# Side-chain swaps in a nanobody against a DUF2158 protein

The target was a DUF2158 domain-containing protein from Methylobacteriaceae.

Target sequence: MKSPGYTVEEVAAGQFVVRVGSEVAGYISEDGEHPGIWVNEDPNGRLMGRSATREQGAEFLAAWFGAKDET

Starting nanobody, numbered sequentially along the chain: EVQLLESGGGEVQPGGSLRLSCAASGFTISDYLMSWYRQAPGKQREWVSEINSAGYTFYAESVKGRFTISRDNAKNTLYLQMSSLRAEDTAVYYCAKEDSYTRRDYKLHWGQGTLVTVKP

Folding the sequences together gives this model.
């Protein structure tokens, strides 16, 4: 089963919000110490992990967000 | 007091496999983002892999498909299973605990490191 649909919007230079429907699934930004590595945060700004591309981070955040709604 | 004790390093041949362990004390590893970093001689520290509190795993492109991060919460131990090892994987490998929950503060607790040498 695929992750739920999501949108990615740049809300500041280099900072992106990932939404599932109207809800924020998390945030993505480039790691300042490791260029080309993306930092994925939950809606509260907690570090959830790093990914090699922004798209991988968005897919992870959307999947994680959707998984907390399943049994 | 947070302690991270790496072990499992050693010499292996190219194409070989090795499993690193990181025994943690002073905290519960399943509550935190846990990471492996490495540093080859004369190079900057490089992020390798990490596992978050929910169990999701992440990998640098250079190791994806060859390395597997895991943990045993009952033993409070983090692992890095390395396979298809190459000369460029030679480095000191460090276990790290991320402390930041609200912003990136770059505050890490580091282990002492364990040396992995992939000999030609």
């Amino acid at each position: 089963m695929k992750s739920p649909g999501y949108t990615v919007e740049e809300v500041a230079a280099g900072q992106f919000v990932v939404r599932v429907g109207s809800e924020v699934a998390g945030y993505i930004s480039e790691d300042g110490e490791h260029p080309g590595i993306w930092v994925n945060e939950d809606p509260n700004g907690r570090l959830m992990g790093r990914s090699a591309t922004r798209e991988q981070g968005a897919e992870f955040l959307a999947a994680w967000f959707g998984a907390k709604d399943e049994t | 007091e947070v302690q991270l004790l790496e072990s499992g390093g050693g010499e292996v041949q190219p194409g070989g496999s090795l499993r690193l362990s990181c025994a943690a004390s002073g905290f519960t590893i399943s509550d935190y983002l846990m990471s492996w970093y490495r540093q080859a001689p004369g190079k900057q520290r490089e992020w390798v892999s990490e596992i978050n509190s929910a169990g999701y795993t992440f990998y640098a492109e250079s190791v994806k498909g060859r390395f597997t991060i895991s943990r045993d919460n009952a033993k409070n131990t983090l692992y890095l299973q390395m396979s298809s090892l190459r000369a460029e994987d030679t480095a000191v490998y460090y276990c790290a605990k991320e402390d930041s929950y609200t912003r990136r503060d770059y505050k890490l607790h580091w282990g002492q490191g364990t040396l992995v040498t992939v000999k030609p």

All structures and outcomes described here were computed, and none was measured by experiment.

## Asparagine 52 to proline

Swapping asparagine 52 to proline in CDR2 was predicted to be deleterious. Asn52 had hydrogen-bonded to the backbone of target Met48, a bond that proline's side chain cannot make. The candidate had no reliable bound structure and was dropped.

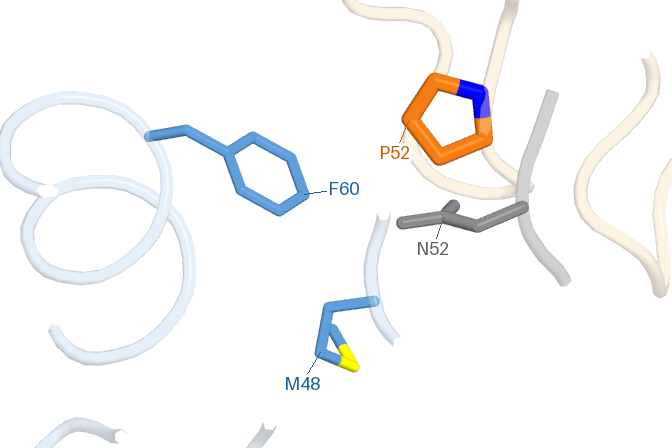
Asparagine 52 to proline, with the old side chain gray, the new one orange, and target Met48 and Phe60 blue. The close-ups each come from a single predicted structure, whose polar contacts are dashed; the description keeps to bonds found in a majority of the models.

## Tyrosine 56 to alanine

The candidate changing tyrosine 56 to alanine ranked lower than the start. This CDR2 ring had rested against target Phe60 and Trp64, helix residues that a methyl group probably could not cover. The model could no longer place the nanobody with confidence.

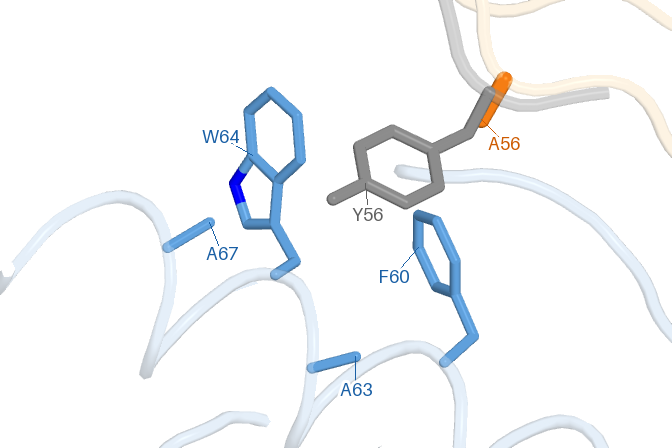
Tyrosine 56 to alanine beside target Phe60, Ala63, Trp64 and Ala67.

## Glutamate 98 to leucine

Changing glutamate 98 to leucine in CDR3 was computed to be favorable, giving a new best design so far. Leu98 gave up the salt bridge to target Arg50 but still packed against target Leu47. Elsewhere, binder Tyr37 gained a hydrogen bond to target Arg50 and binder Tyr101 engaged target Glu41, while binder Leu33 lost contact with target Gly49. A nonpolar partner for Leu47, together with the new contacts, apparently outweighed the lost charge pair.

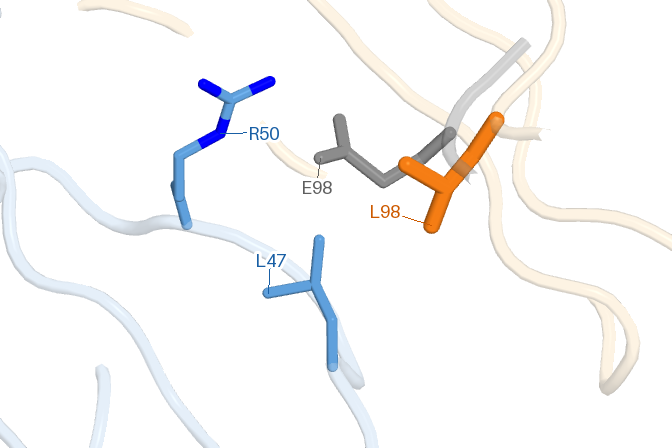
Glutamate 98 to leucine beside target Leu47 and Arg50.

## Tyrosine 101 to histidine

With Leu98 in place, swapping tyrosine 101 to histidine ranked far lower. The CDR3 tyrosine had lain against target Glu41 and Leu47 and hydrogen-bonded to the glutamate. No dependable complex emerged, perhaps because the shorter histidine could not serve both roles.

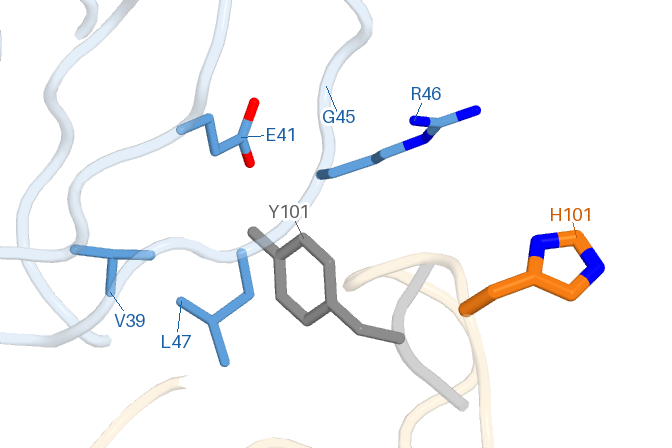
Tyrosine 101 to histidine, laid onto the earlier pose, near target Val39, Glu41 and Leu47.

## Tyrosine 56 to arginine

By the model, changing tyrosine 56 to arginine made the nanobody much less likely to bind, and its placement became uncertain. Arginine is large, but its flexible, charged side chain was probably a poor substitute for a ring against target Phe60 and Trp64.

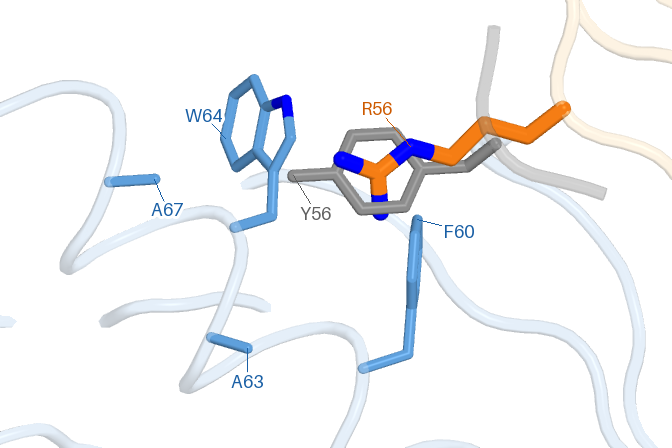
Tyrosine 56 to arginine beside target Phe60, Ala63, Trp64 and Ala67.

## Glutamate 50 to asparagine

The swap of glutamate 50 to asparagine in CDR2 was predicted to be strongly deleterious. Binder Glu50 had held target Arg50 through both a salt bridge and a hydrogen bond to its backbone. Asparagine is shorter and neutral, which may explain why no convincing complex was found.

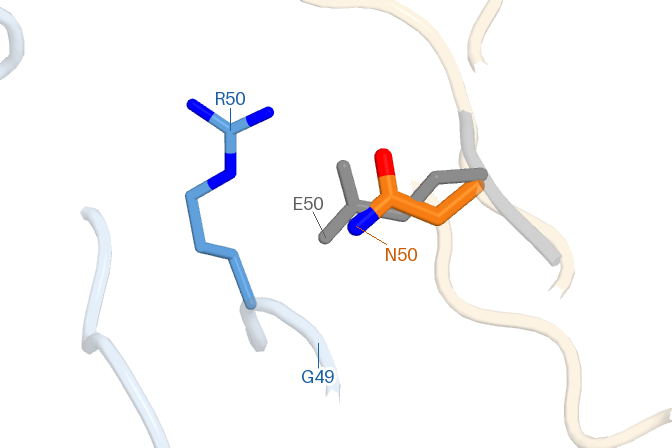
Glutamate 50 to asparagine, laid onto the earlier pose, near target Gly49 and Arg50.

## Asparagine 52 to leucine

Changing asparagine 52 to leucine ranked far below the best design so far and left the bound arrangement in doubt. Leucine resembles asparagine in size, but its side chain cannot hydrogen-bond to the backbone of target Met48. Together with the proline result, this suggested that the polar amide mattered.

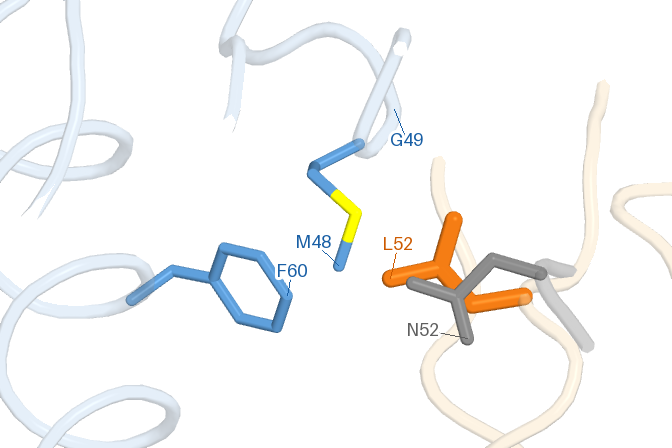
Asparagine 52 to leucine beside target Met48, Gly49 and Phe60.

## Leucine 108 to tyrosine

The candidate changing leucine 108 to tyrosine in CDR3 ranked higher, and the swap was carried forward with Leu98. Leucine had made no lasting contact with the target, whereas tyrosine hydrogen-bonded to target Arg50. Its longer reach and polar tip probably accounted for the gain.

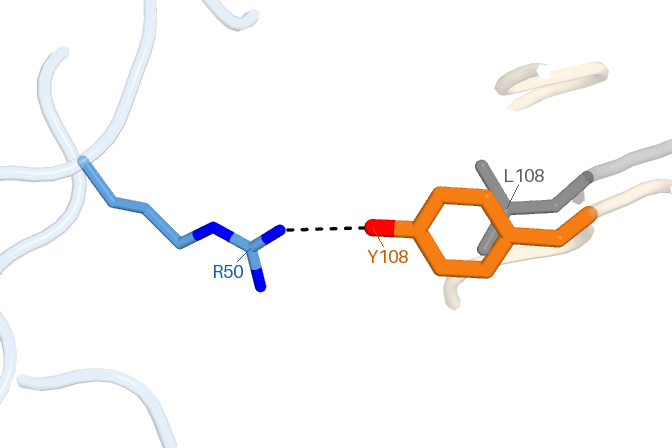
Leucine 108 to tyrosine beside target Arg50.

## Tyrosine 106 to histidine

Swapping tyrosine 106 to histidine in CDR3 was computed to be unfavorable. The tyrosine had hydrogen-bonded to target Asp31 and covered target Leu47, while histidine bonded to target Arg50 instead. Binder Glu50 and Arg103 gained contacts, but binder Tyr37 lost its bond to target Arg50 and binder Glu61 left target Ala52. The new interactions seemingly did not repay the losses.

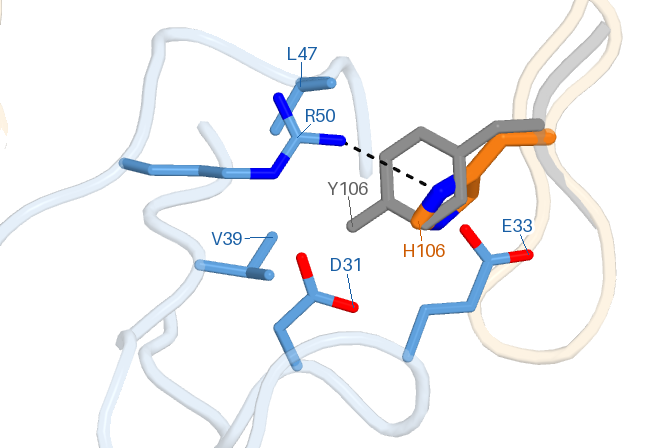
Tyrosine 106 to histidine near target Asp31, Leu47 and Arg50.

## Glutamate 50 to arginine

Changing glutamate 50 to arginine ranked far lower, with no trustworthy bound structure. The swap put a positive charge where an acid had paired with target Arg50. Repulsion was plausible, although the asparagine result suggested that losing the acid was damaging enough.

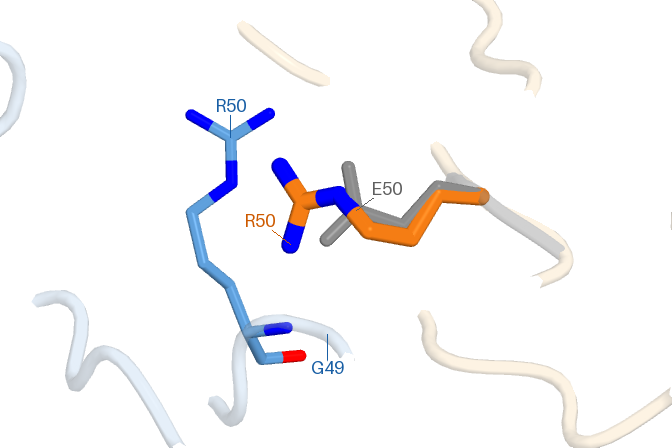
Binder glutamate 50 to arginine, laid onto the earlier pose, near target Gly49 and Arg50.

## Alanine 54 to tyrosine

The swap of alanine 54 to tyrosine in CDR2 was predicted to be beneficial and joined Leu98 and Tyr108 in the best design so far. Ala54 had touched target Trp64 in the starting design but by now had no consistent contact. Tyrosine reached target Met48 and Trp64, probably burying more of this nonpolar surface.

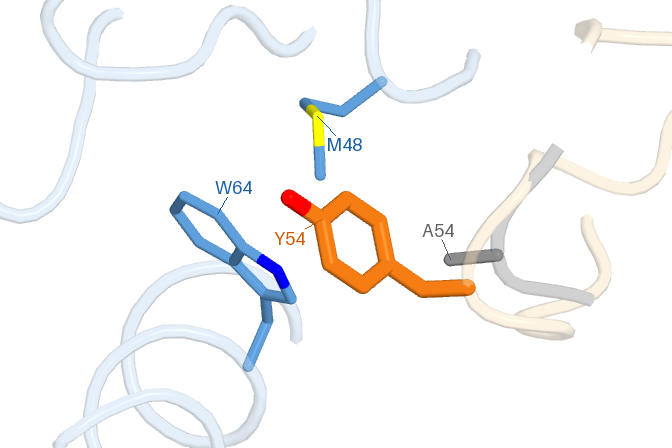
Alanine 54 to tyrosine beside target Met48 and Trp64.

## Lysine 107 to arginine

Changing lysine 107 to arginine was predicted to be neutral, so lysine stayed. Neither side chain engaged the target steadily from this CDR3 position, and the charge was unchanged.

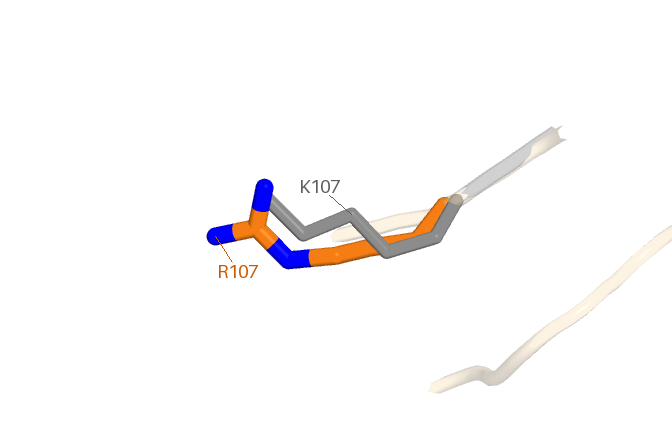
Lysine 107 to arginine, with no target residue close enough to be drawn.

## Tyrosine 101 to threonine

Swapping tyrosine 101 to threonine made binding less likely, by the model. Tyr101 had spanned target Val39, Glu41 and Leu47 and hydrogen-bonded to Glu41, and threonine kept none of this. Binder Tyr106 picked up a bond to Glu41, binder Arg103 shifted its packing from there to target Gly45, and binder Tyr37 lost its bond to target Arg50. As with histidine, a shorter side chain appeared insufficient.

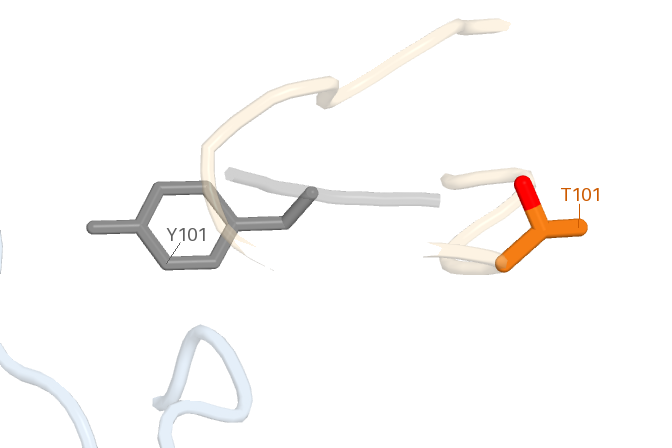
Tyrosine 101 to threonine, with the old binder laid onto the new pose and no target residue near enough to be drawn.

## Tyrosine 56 to phenylalanine

The candidate changing tyrosine 56 to phenylalanine ranked about the same, and tyrosine was retained. Phenylalanine preserved the packing against target Phe60 and Trp64. Read alongside alanine and arginine, this implied that the aromatic ring mattered and the hydroxyl was dispensable.

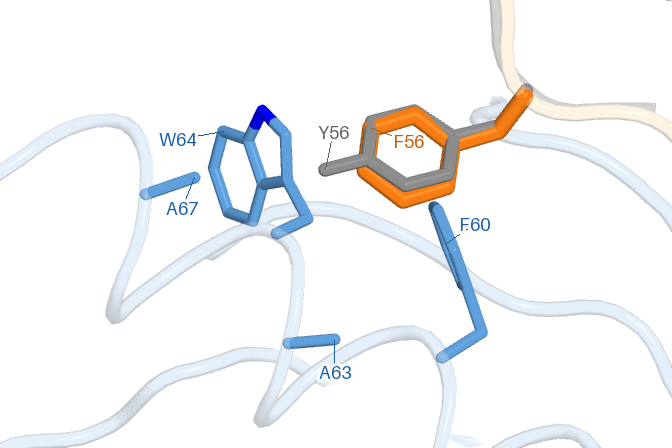
Tyrosine 56 to phenylalanine beside target Phe60, Ala63, Trp64 and Ala67.

## Tyrosine 108 to glutamate

Changing tyrosine 108 to glutamate was computed to be highly unfavorable. An acid might seem a natural partner for target Arg50, but glutamate only grazed it where tyrosine had made a hydrogen bond. Binder Tyr101 also lost its hold on target Glu41, though binder Leu33, Tyr37 and Glu50 gained packing. Like the original leucine, glutamate may have lacked the reach.

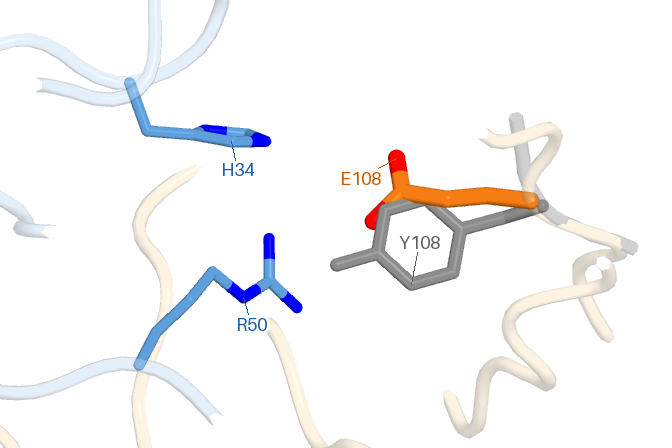
Tyrosine 108 to glutamate, with the old binder laid onto the new pose, near target His34 and Arg50.

## Serine 35 to tryptophan

The swap of serine 35 to tryptophan in CDR1 ranked far lower. The small serine had only brushed target Arg50, and with tryptophan the model settled on no clear complex. The bulky ring probably crowded the binder residues gathered around that arginine.

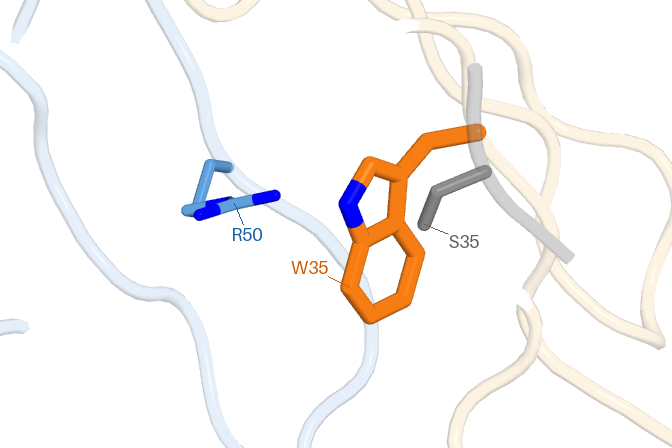
Serine 35 to tryptophan beside target Arg50.

## Phenylalanine 58 to glutamate

Swapping phenylalanine 58 to glutamate in CDR2 was predicted to be severely deleterious. The ring had bridged target strand residues Met48, Gly49 and Arg50 and helix residue Phe60. The candidate could not be placed reliably, plausibly because a charged group replaced this broad packing surface.

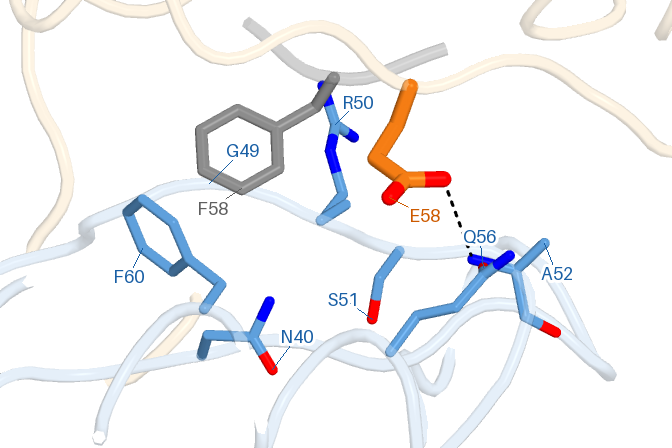
Phenylalanine 58 to glutamate near target Gly49, Arg50 and Phe60.

## The final design

The best design overall combined glutamate 98 to leucine, leucine 108 to tyrosine and alanine 54 to tyrosine. It ranked far higher than the start, and its interface was predicted with confidence.

Final sequence: EVQLLESGGGEVQPGGSLRLSCAASGFTISDYLMSWYRQAPGKQREWVSEINSYGYTFYAESVKGRFTISRDNAKNTLYLQMSSLRAEDTAVYYCAKLDSYTRRDYKYHWGQGTLVTVKP

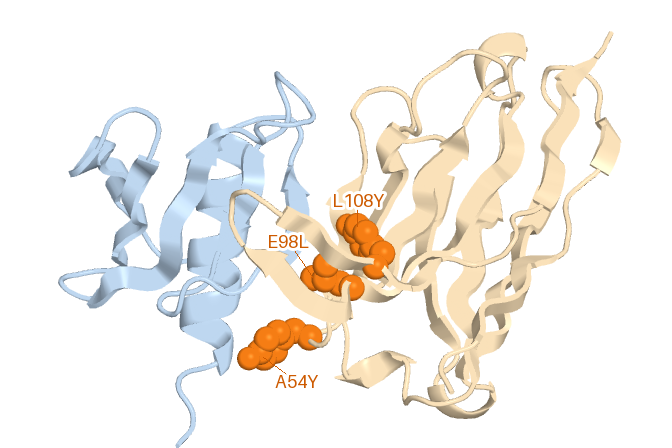
The final complex, with the target pale blue, the binder pale orange and the side chains that differ from the start as orange spheres.

## What this target wants from a binder

The predictions favored aromatic rings at binder positions 54, 56 and 58, covering the patch formed by target Met48, Phe60 and Trp64, with either tyrosine or phenylalanine at 56. Along the target's strand, they favored binder Asn52 for its backbone hydrogen bond and nonpolar Leu98 against target Leu47.

Around target Arg50, the preferred arrangement was a salt bridge from binder Glu50 and hydrogen bonds from binder Tyr108 and Tyr37, though Tyr37 was never varied. Tyrosines at binder positions 101 and 106 added packing on target Leu47, with Tyr101 also bonding to target Glu41.

The predictions disfavored shortening the CDR3 contact tyrosines, removing the rings at 56 or 58, losing the acid at 50 or the amide at 52, and putting a bulky residue at 35. Closeness to the target's arginine was not enough to justify an acid: glutamate was preferred at binder position 50, but ranked below uncharged residues at 58, 98 and 108.